Biochemist: One glutamate on a target helix is held by a lysine, an arginine and a tyrosine of our antibody Fv. The target is a resolvase from a Bacillota bacterium, possibly just one domain of it.

The target sequence is: MSREFLAAVDPGREKCGLALMSTDGGVVERRVAPRREALALLVQWTETYGVRTVVLGDGTGSKEFAREIEKSPLAGRVRVCVVDERLSTLAARERYFEEHPPRGWRRLLPRSLQVPPVPYDDFVAAILGERFLAQRAAEPGAPDP

The starting Fv is: VH: EVQLVESGGGLVQPGGSLRLSCAASEFSISNSKMSWVRQAPGKGLEWVSVIRPNGNTNYADSVKGRFTISRDNSKNTLYLQMNSLRAEDTGVYYCARLLFRYFAYWGQGTLVTVSS VL: DIQMTQSPSSLSASVGDRVTITCQASQDDEILVNWYQQKPGKAPKLLIFDLSLKPTGVPSRFSASGSGTDFTFTISSLQPEDIATYYCHQYSFGRHTFGQGTRLEIK

The predicted pose of the binder on its target:
Amino acid sequence: MSREFLAAVDPGREKCGLALMSTDGGVVERRVAPRREALALLVQWTETYGVRTVVLGDGTGSKEFAREIEKSPLAGRVRVCVVDERLSTLAARERYFEEHPPRGWRRLLPRSLQVPPVPYDDFVAAILGERFLAQRAAEPGAPDP
Amino acid sequence: EVQLVESGGGLVQPGGSLRLSCAASEFSISNSKMSWVRQAPGKGLEWVSVIRPNGNTNYADSVKGRFTISRDNSKNTLYLQMNSLRAEDTGVYYCARLLFRYFAYWGQGTLVTVSS
Amino acid sequence: DIQMTQSPSSLSASVGDRVTITCQASQDDEILVNWYQQKPGKAPKLLIFDLSLKPTGVPSRFSASGSGTDFTFTISSLQPEDIATYYCHQYSFGRHTFGQGTRLEIK
Repeated sequence: MSREFLAAVDPGREKCGLALMSTDGGVVERRVAPRREALALLVQWTETYGVRTVVLGDGTGSKEFAREIEKSPLAGRVRVCVVDERLSTLAARERYFEEHPPRGWRRLLPRSLQVPPVPYDDFVAAILGERFLAQRAAEPGAPDP
Repeated sequence: EVQLVESGGGLVQPGGSLRLSCAASEFSISNSKMSWVRQAPGKGLEWVSVIRPNGNTNYADSVKGRFTISRDNSKNTLYLQMNSLRAEDTGVYYCARLLFRYFAYWGQGTLVTVSS
Repeated sequence: DIQMTQSPSSLSASVGDRVTITCQASQDDEILVNWYQQKPGKAPKLLIFDLSLKPTGVPSRFSASGSGTDFTFTISSLQPEDIATYYCHQYSFGRHTFGQGTRLEIK
């Protein structure tokens, strides 16, 4: 089975979350990077890993980022795919704590009071990539359950 | 295509032990969040246990201390060691692969019957 | 744990009917609910994830929504192949909880 890779991006005004993912579900690399550096990192990932798919959310910032891709060296080299991003930040908070469990008394706090102490835009990007993979599970030629 | 095939179910007496296996194909279990989910006859689904890519685990309260989820990455196989079995552990045990927080792929299940 | 209470426990409807199944969480903790279909004698299958999103190939007649503690799954026009038991499900802090299921039959 050959490994295919995709890049998922959560673009913000000042910073972007990025996730490099394989189709077997593994997250290879995650980054929170300044907005100005995001395209360069994507170019690097396309060259190093052969990424041909960039996954974005369906929000306004993502539409702006997609237009930036079309004006960049990535134009014509990657396919931009859009997924529903509703509540992706909420899901990403849980995914962050999956890898960084709360400790001590913080374990007793309700979810709404569990706030990551650092930016977690890279986990939002991972959620978008997982949604893309989940949506493709039933496509012709996609891996069957 | 992703396939999950459970085995190791059978009839066992209360207090006994049983080890379930789940052979995975077309993906690496070491990169996936994997789970066991059971279903008592005529009843609903009950989550049993999960193992994460980093090896961390969680268990339902009803099985904590009695069941152990594990894996052998070289065999691409997930396990559930069940000790101190009780009648209420009777049911079909499904192996499932998660995409983080939802059960995207399921095996066919293996039946465990705990009866005198 | 967050408990998920599903209603009704069973229902019978005719082909073409609109079917609604509800799930109520025991507490409002920003819950994302998933829904599964289990046909008789088969393993469950993911129908809806993260409240309302569908894998490719899931028919348009299936939908779901909700917020807070109240969640709804809808089949807009019931088909014969939809006979199954339906489960809601949530994940929080390493623990998974299912509703007790709704068995759907065709009249």

Structural biologist: That glutamate is E98, numbering sequentially along each chain, and its partners are VH K33, VH R52 and VL Y91. Every structure and binding effect we discuss is computed, not measured. We compare each variant with the parent sequence, meaning the best design so far.

Biochemist: Is VL P55R predicted to leave binding intact?

Structural biologist: Yes, essentially untouched. The CDR-L2 proline only grazes target A134 and Q135, while arginine hydrogen-bonds to the A134 backbone. That bond apparently adds little, and the parent sequence stands.

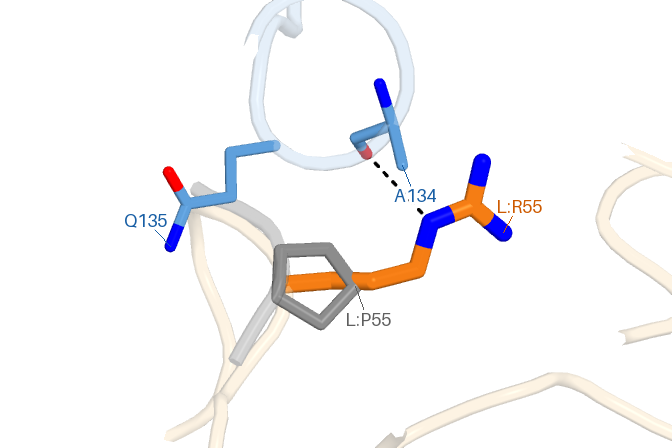
VL P55R near target A134 and Q135, with the old side chain gray, the new one orange and target residues blue. These views use one predicted model apiece and draw its polar contacts as dashes; only those that persist from model to model count as bonds in the text.

Biochemist: Does VH R52N+F100Y with VL D50N+L51H represent a predicted improvement?

Structural biologist: No, a large regression, with no reliable bound arrangement. In the parent sequence, VH R52 and VL D50 form salt bridges with target E98 and R131, VH F100 lies against E94, R95, E98 and I127, and VL L51 touches L87. Neutralizing two paired charges may be costly, but there are no new contacts to inspect.

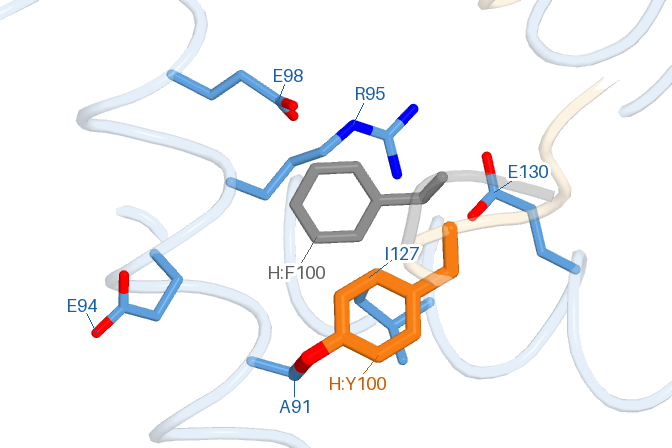
VH F100Y with target A91, E94, R95, E98, I127 and E130.

Biochemist: In which direction does VH R101A push predicted binding?

Structural biologist: Upward, so this becomes the parent sequence. The CDR-H3 arginine forms a salt bridge with target E94, whereas alanine makes no lasting contact, and two VL hydrogen bonds to target R111 also go. These losses don't explain the gain. Perhaps accommodating the long, charged side chain costs more than its bridge returns.

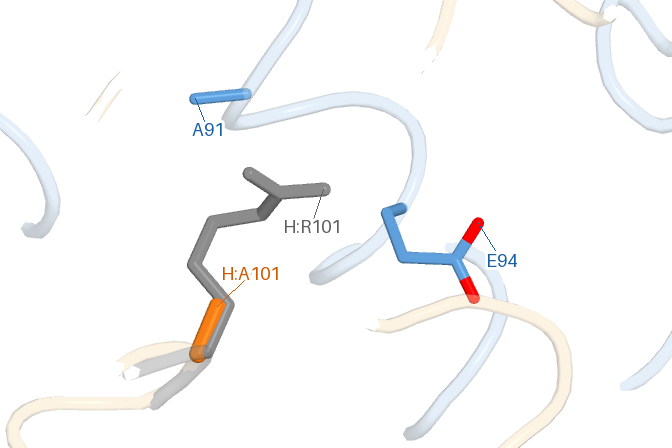
VH R101A with target A91 and E94.

Biochemist: Should VH F27M+L99M+F100V+Y102F bind worse than the parent sequence?

Structural biologist: Yes, far worse by prediction. In CDR-H1, methionine 27 only brushes target D24, where phenylalanine rests against it. Positions 99 and 102 keep their contacts around target A134, but valine 100 trades E94, R95 and E98 for I127 and E130. Losing the ring there may matter, though four substitutions share the result.

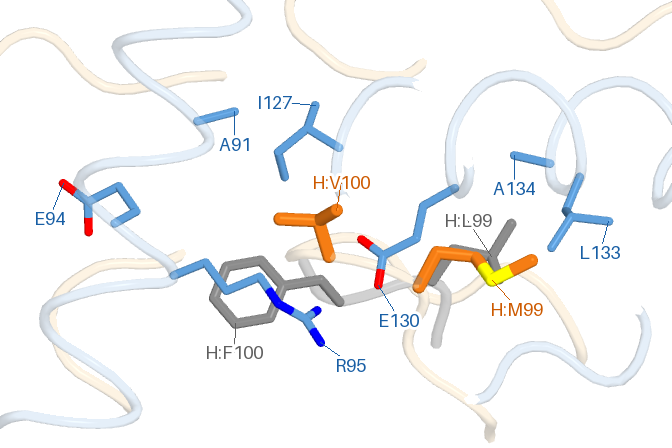
VH F100V and L99M with target residues including R95, I127, L133 and A134.

Biochemist: Is VH L99K+Y102F with VL S52Y+F93L predicted to be worse?

Structural biologist: Yes, much worse, and the Fv shifts on the target. VH leucine 99 covers target L133 and A134, but lysine scarcely reaches L133, and VH 102 loses A134. VL tyrosine 52 leans more fully on target R86, while VL 93 keeps R111 but loses its backbone hydrogen bond to E94. A charge plausibly suits the nonpolar L133 and A134 patch poorly.

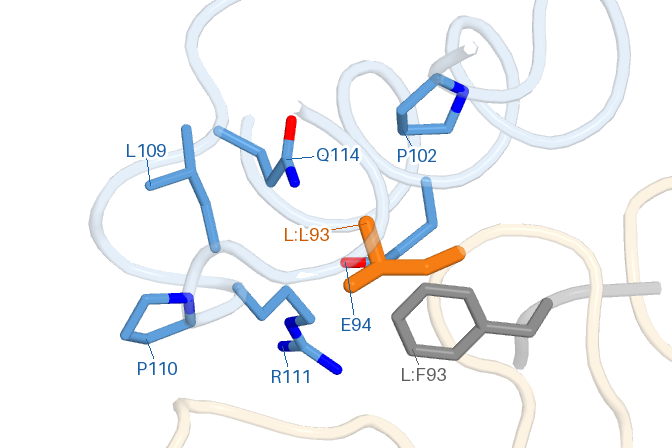
VL F93L with target E94, P102, L109, P110, R111 and Q114.

Biochemist: Does VH R52N+R97Y leave predicted binding intact?

Structural biologist: No, it impairs it severely. Asparagine 52 in CDR-H2 still hydrogen-bonds to target E98, but cannot supply arginine's salt bridge. Tyrosine 97 gives up a hydrogen bond to the target D24 backbone and merely skims D24 and G25. Both variants containing R52N fare badly, suggesting that E98 favors a charged partner, although neither isolates it.

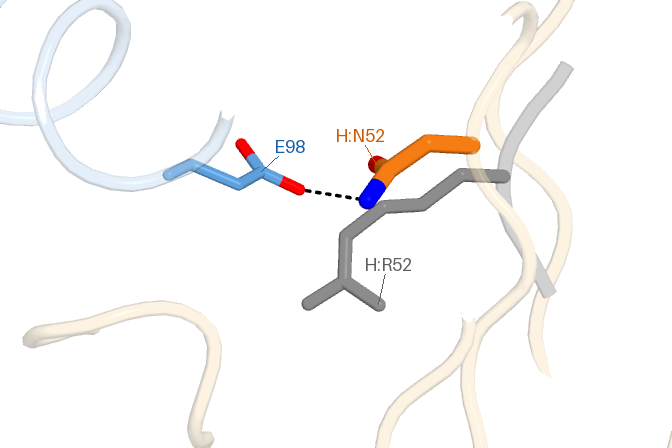
VH R52N beside target E98.

Biochemist: Is VH S32A+F100H with VL D29E+F93N a predicted improvement?

Structural biologist: No, a regression. VH 32 loses a faint contact with target D24, and histidine 100 keeps R95 while exchanging E94 and E98 for A91 and I127. VL asparagine 93 replaces packing on target P110 and R111 with a hydrogen bond to R111. In CDR-L1, glutamate 29 loses aspartate's hydrogen bonds to target S112, so the extra methylene may spoil a close fit.

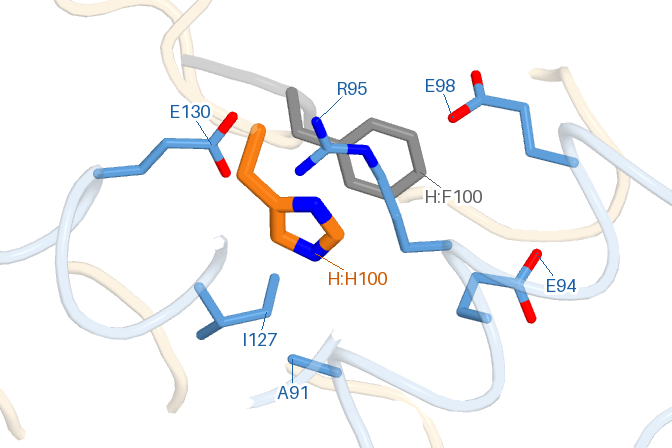
VH F100H with target A91, E94, R95, E98, I127 and E130.

Biochemist: Which way does VH S28R with VL L53H move predicted binding?

Structural biologist: Sharply downward. VH 28 loses its backbone hydrogen bond to target D24. VL leucine 53 rests on target D84 and R131, and histidine adds hydrogen bonds to both, plus contact with R86. The richer contacts don't account for the drop. Burying a polar ring may be expensive, or the VH substitution may be responsible.

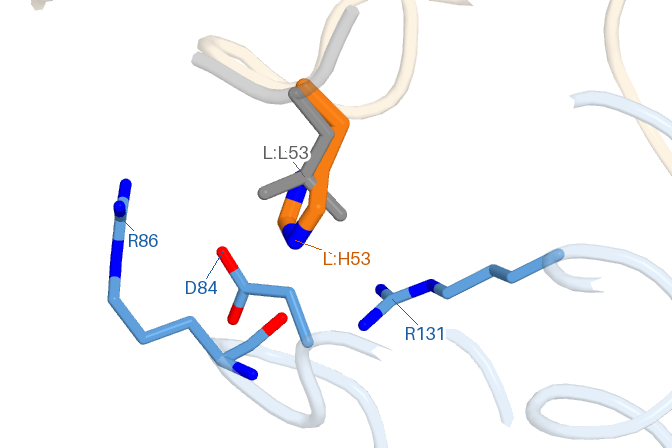
VL L53H with target D84, R86 and R131.

Biochemist: Should we expect VH F27R with VL D29L+L53V+Y91G to bind worse?

Structural biologist: Yes, far worse in the model, with the Fv displaced. VH arginine 27 trades packing on target D24 for a hydrogen bond to the T23 backbone, and approaches the like charge of R136. VL leucine 29 loses target P110, R111 and S112, valine 53 loses R131, and glycine 91 loses E94 and E98. Any of these could contribute.

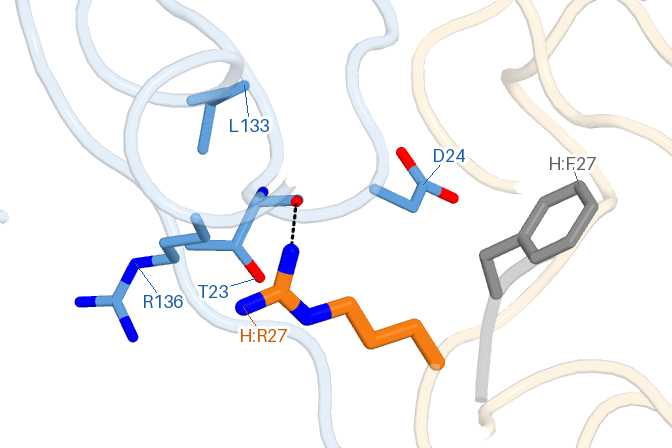
VH F27R with target T23, D24, L133 and R136.

Biochemist: Is VH A104V with VL P55R worse at binding, by prediction?

Structural biologist: No, it is better, and both substitutions enter the parent sequence. VH alanine 104 hardly reaches target A137, whereas valine settles on A134, a small nonpolar surface suited to it. VL arginine 55 now hydrogen-bonds to the backbones of target A134 and A137 and forms a salt bridge with E139. Since P55R alone is neutral in the starting design, the valine or the changed context probably matters.

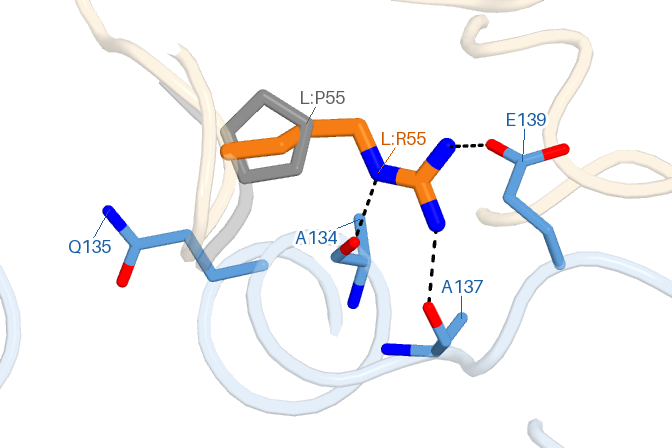
VL P55R with target A134, Q135, A137 and E139.

Biochemist: Does predicted binding survive VH S32K+L99M+F100E with VL D50E intact?

Structural biologist: No, it is impaired. VH lysine 32 gains a salt bridge with target D24, and methionine 99 moves from L133 toward E130. VL glutamate 50 keeps the bridge to target R131 but packs less against it. VH glutamate 100 pairs with target R95, yet abandons A91, I127 and E130 and sits near the negative E98. Lost packing and repulsion may outweigh the new bridges.

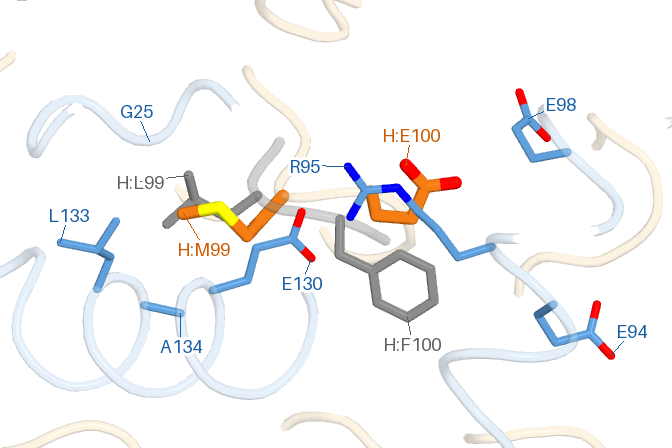
VH F100E and L99M with target residues including R95, E98, E130 and A134.

Biochemist: Does VL E30H+L51M improve predicted binding?

Structural biologist: No, it is neither better nor worse, so the parent sequence stays. Histidine 30 retains contact with target L90 and S112 but drops glutamate's salt bridge to R93. Methionine 51 covers target L87 as leucine does. Preserved packing seems sufficient here.

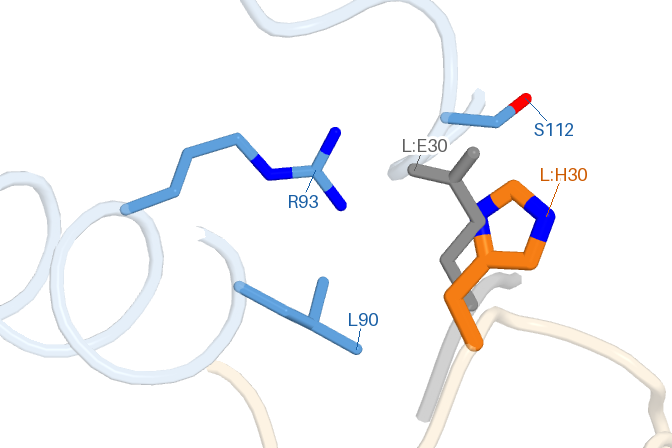
VL E30H with target L90, R93 and S112.

Biochemist: Where does VL E30G+F49A send predicted binding?

Structural biologist: Nowhere; it stays put, as does the parent sequence. Glycine 30 loses the target R93 bridge and most packing, and framework alanine 49 loses R131 and Q135. Meanwhile VH Y102 picks up target R131, and VL K45 pairs with E139, which may compensate. Again the R93 bridge looks dispensable.

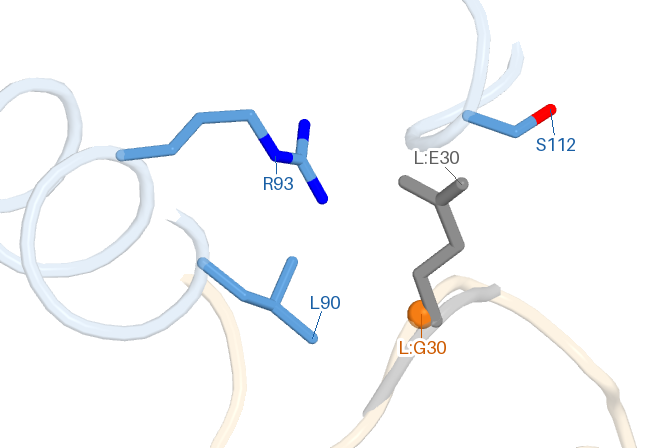
VL E30G with target L90, R93 and S112.

Biochemist: Should VH F100H with VL I31M+S92N+F93N bind worse than the parent sequence?

Structural biologist: No, it is predicted to bind better, and all four are carried forward. VH histidine 100 keeps target A91, I127 and E130 while releasing R95. VL methionine 31 loses target R111, and asparagine 92 loses serine's hydrogen bond to it. VL asparagine 93 gives up broad aromatic packing, keeps the backbone bond to target E94 and hydrogen-bonds to R111.

The contacts don't identify a cause. F100H and F93N also occur in the weaker variant containing VL D29E, so their value may depend on the accompanying residues.

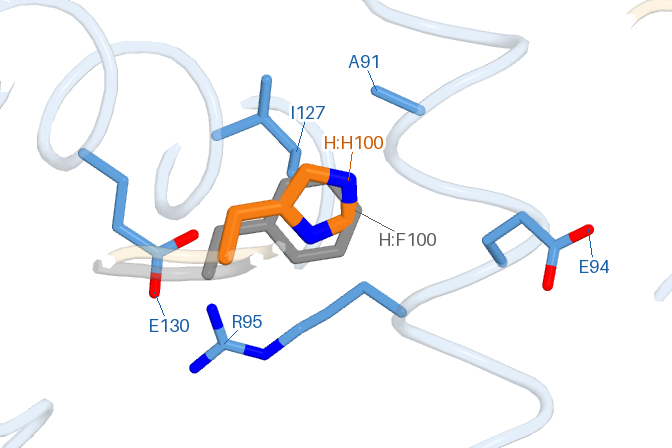
VH F100H with target A91, E94, R95, I127 and E130.

Biochemist: Is VH R97N+H100F predicted to be worse?

Structural biologist: No, it is equivalent, and the parent sequence remains. Asparagine 97 loses the hydrogen bond to the target D24 backbone, while phenylalanine 100 adds E94 and R95 to histidine's contacts. Unless these effects cancel, either ring serves and the D24 bond matters little. That would point to R52N, or tyrosine's bulk, in the earlier R52N+R97Y result.

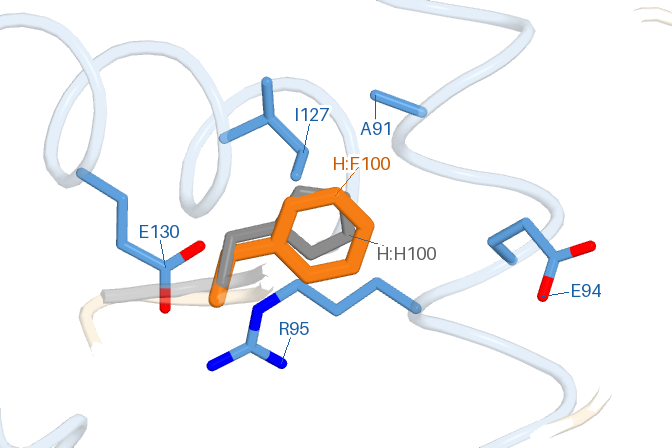
VH H100F with target A91, E94, R95, I127 and E130.

Biochemist: Which design comes out best overall?

Structural biologist: The one carrying VH F100H+R101A+A104V and VL I31M+P55R+S92N+F93N. It is predicted to bind far better than the start, with a confidently modelled interface.

Its sequence is: VH: EVQLVESGGGLVQPGGSLRLSCAASEFSISNSKMSWVRQAPGKGLEWVSVIRPNGNTNYADSVKGRFTISRDNSKNTLYLQMNSLRAEDTGVYYCARLLHAYFVYWGQGTLVTVSS VL: DIQMTQSPSSLSASVGDRVTITCQASQDDEMLVNWYQQKPGKAPKLLIFDLSLKRTGVPSRFSASGSGTDFTFTISSLQPEDIATYYCHQYNNGRHTFGQGTRLEIK

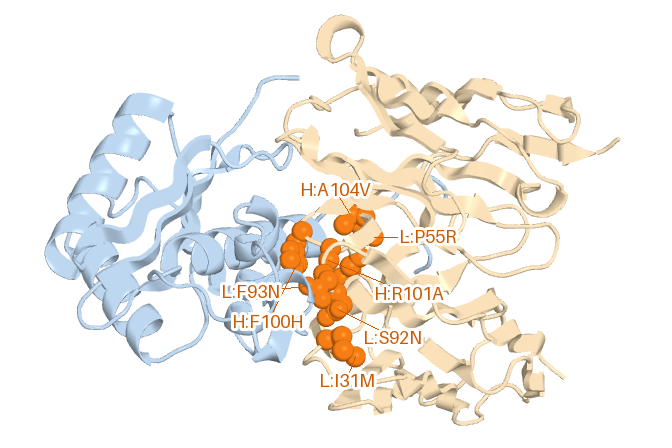
The final complex, with the target pale blue, the Fv pale orange and side chains differing from the start as orange spheres.

Biochemist: What does this target want from a binder?

Structural biologist: The predictions favor positive VH K33 and R52, plus VL Y91, around target E98, and VL D50 and L53 against R131. They favor histidine or phenylalanine at VH 100 over target A91 and I127, and VH L99, Y102 and V104 around the nonpolar A134. VL D29 suits target R111 and S112, with VL N93 also bonding to R111, while VL R55 reaches E139 and the nearby backbone. VL 30 appears tolerant.

They favor alanine over arginine at VH 101, the only improvement traced to one substitution. With less certainty, since these come in combinations, they argue against neutralizing VH 52, placing charges at VH 99 or 100, and replacing VL D29 or L53. An added salt bridge or hydrogen bond does not by itself ensure better predicted binding.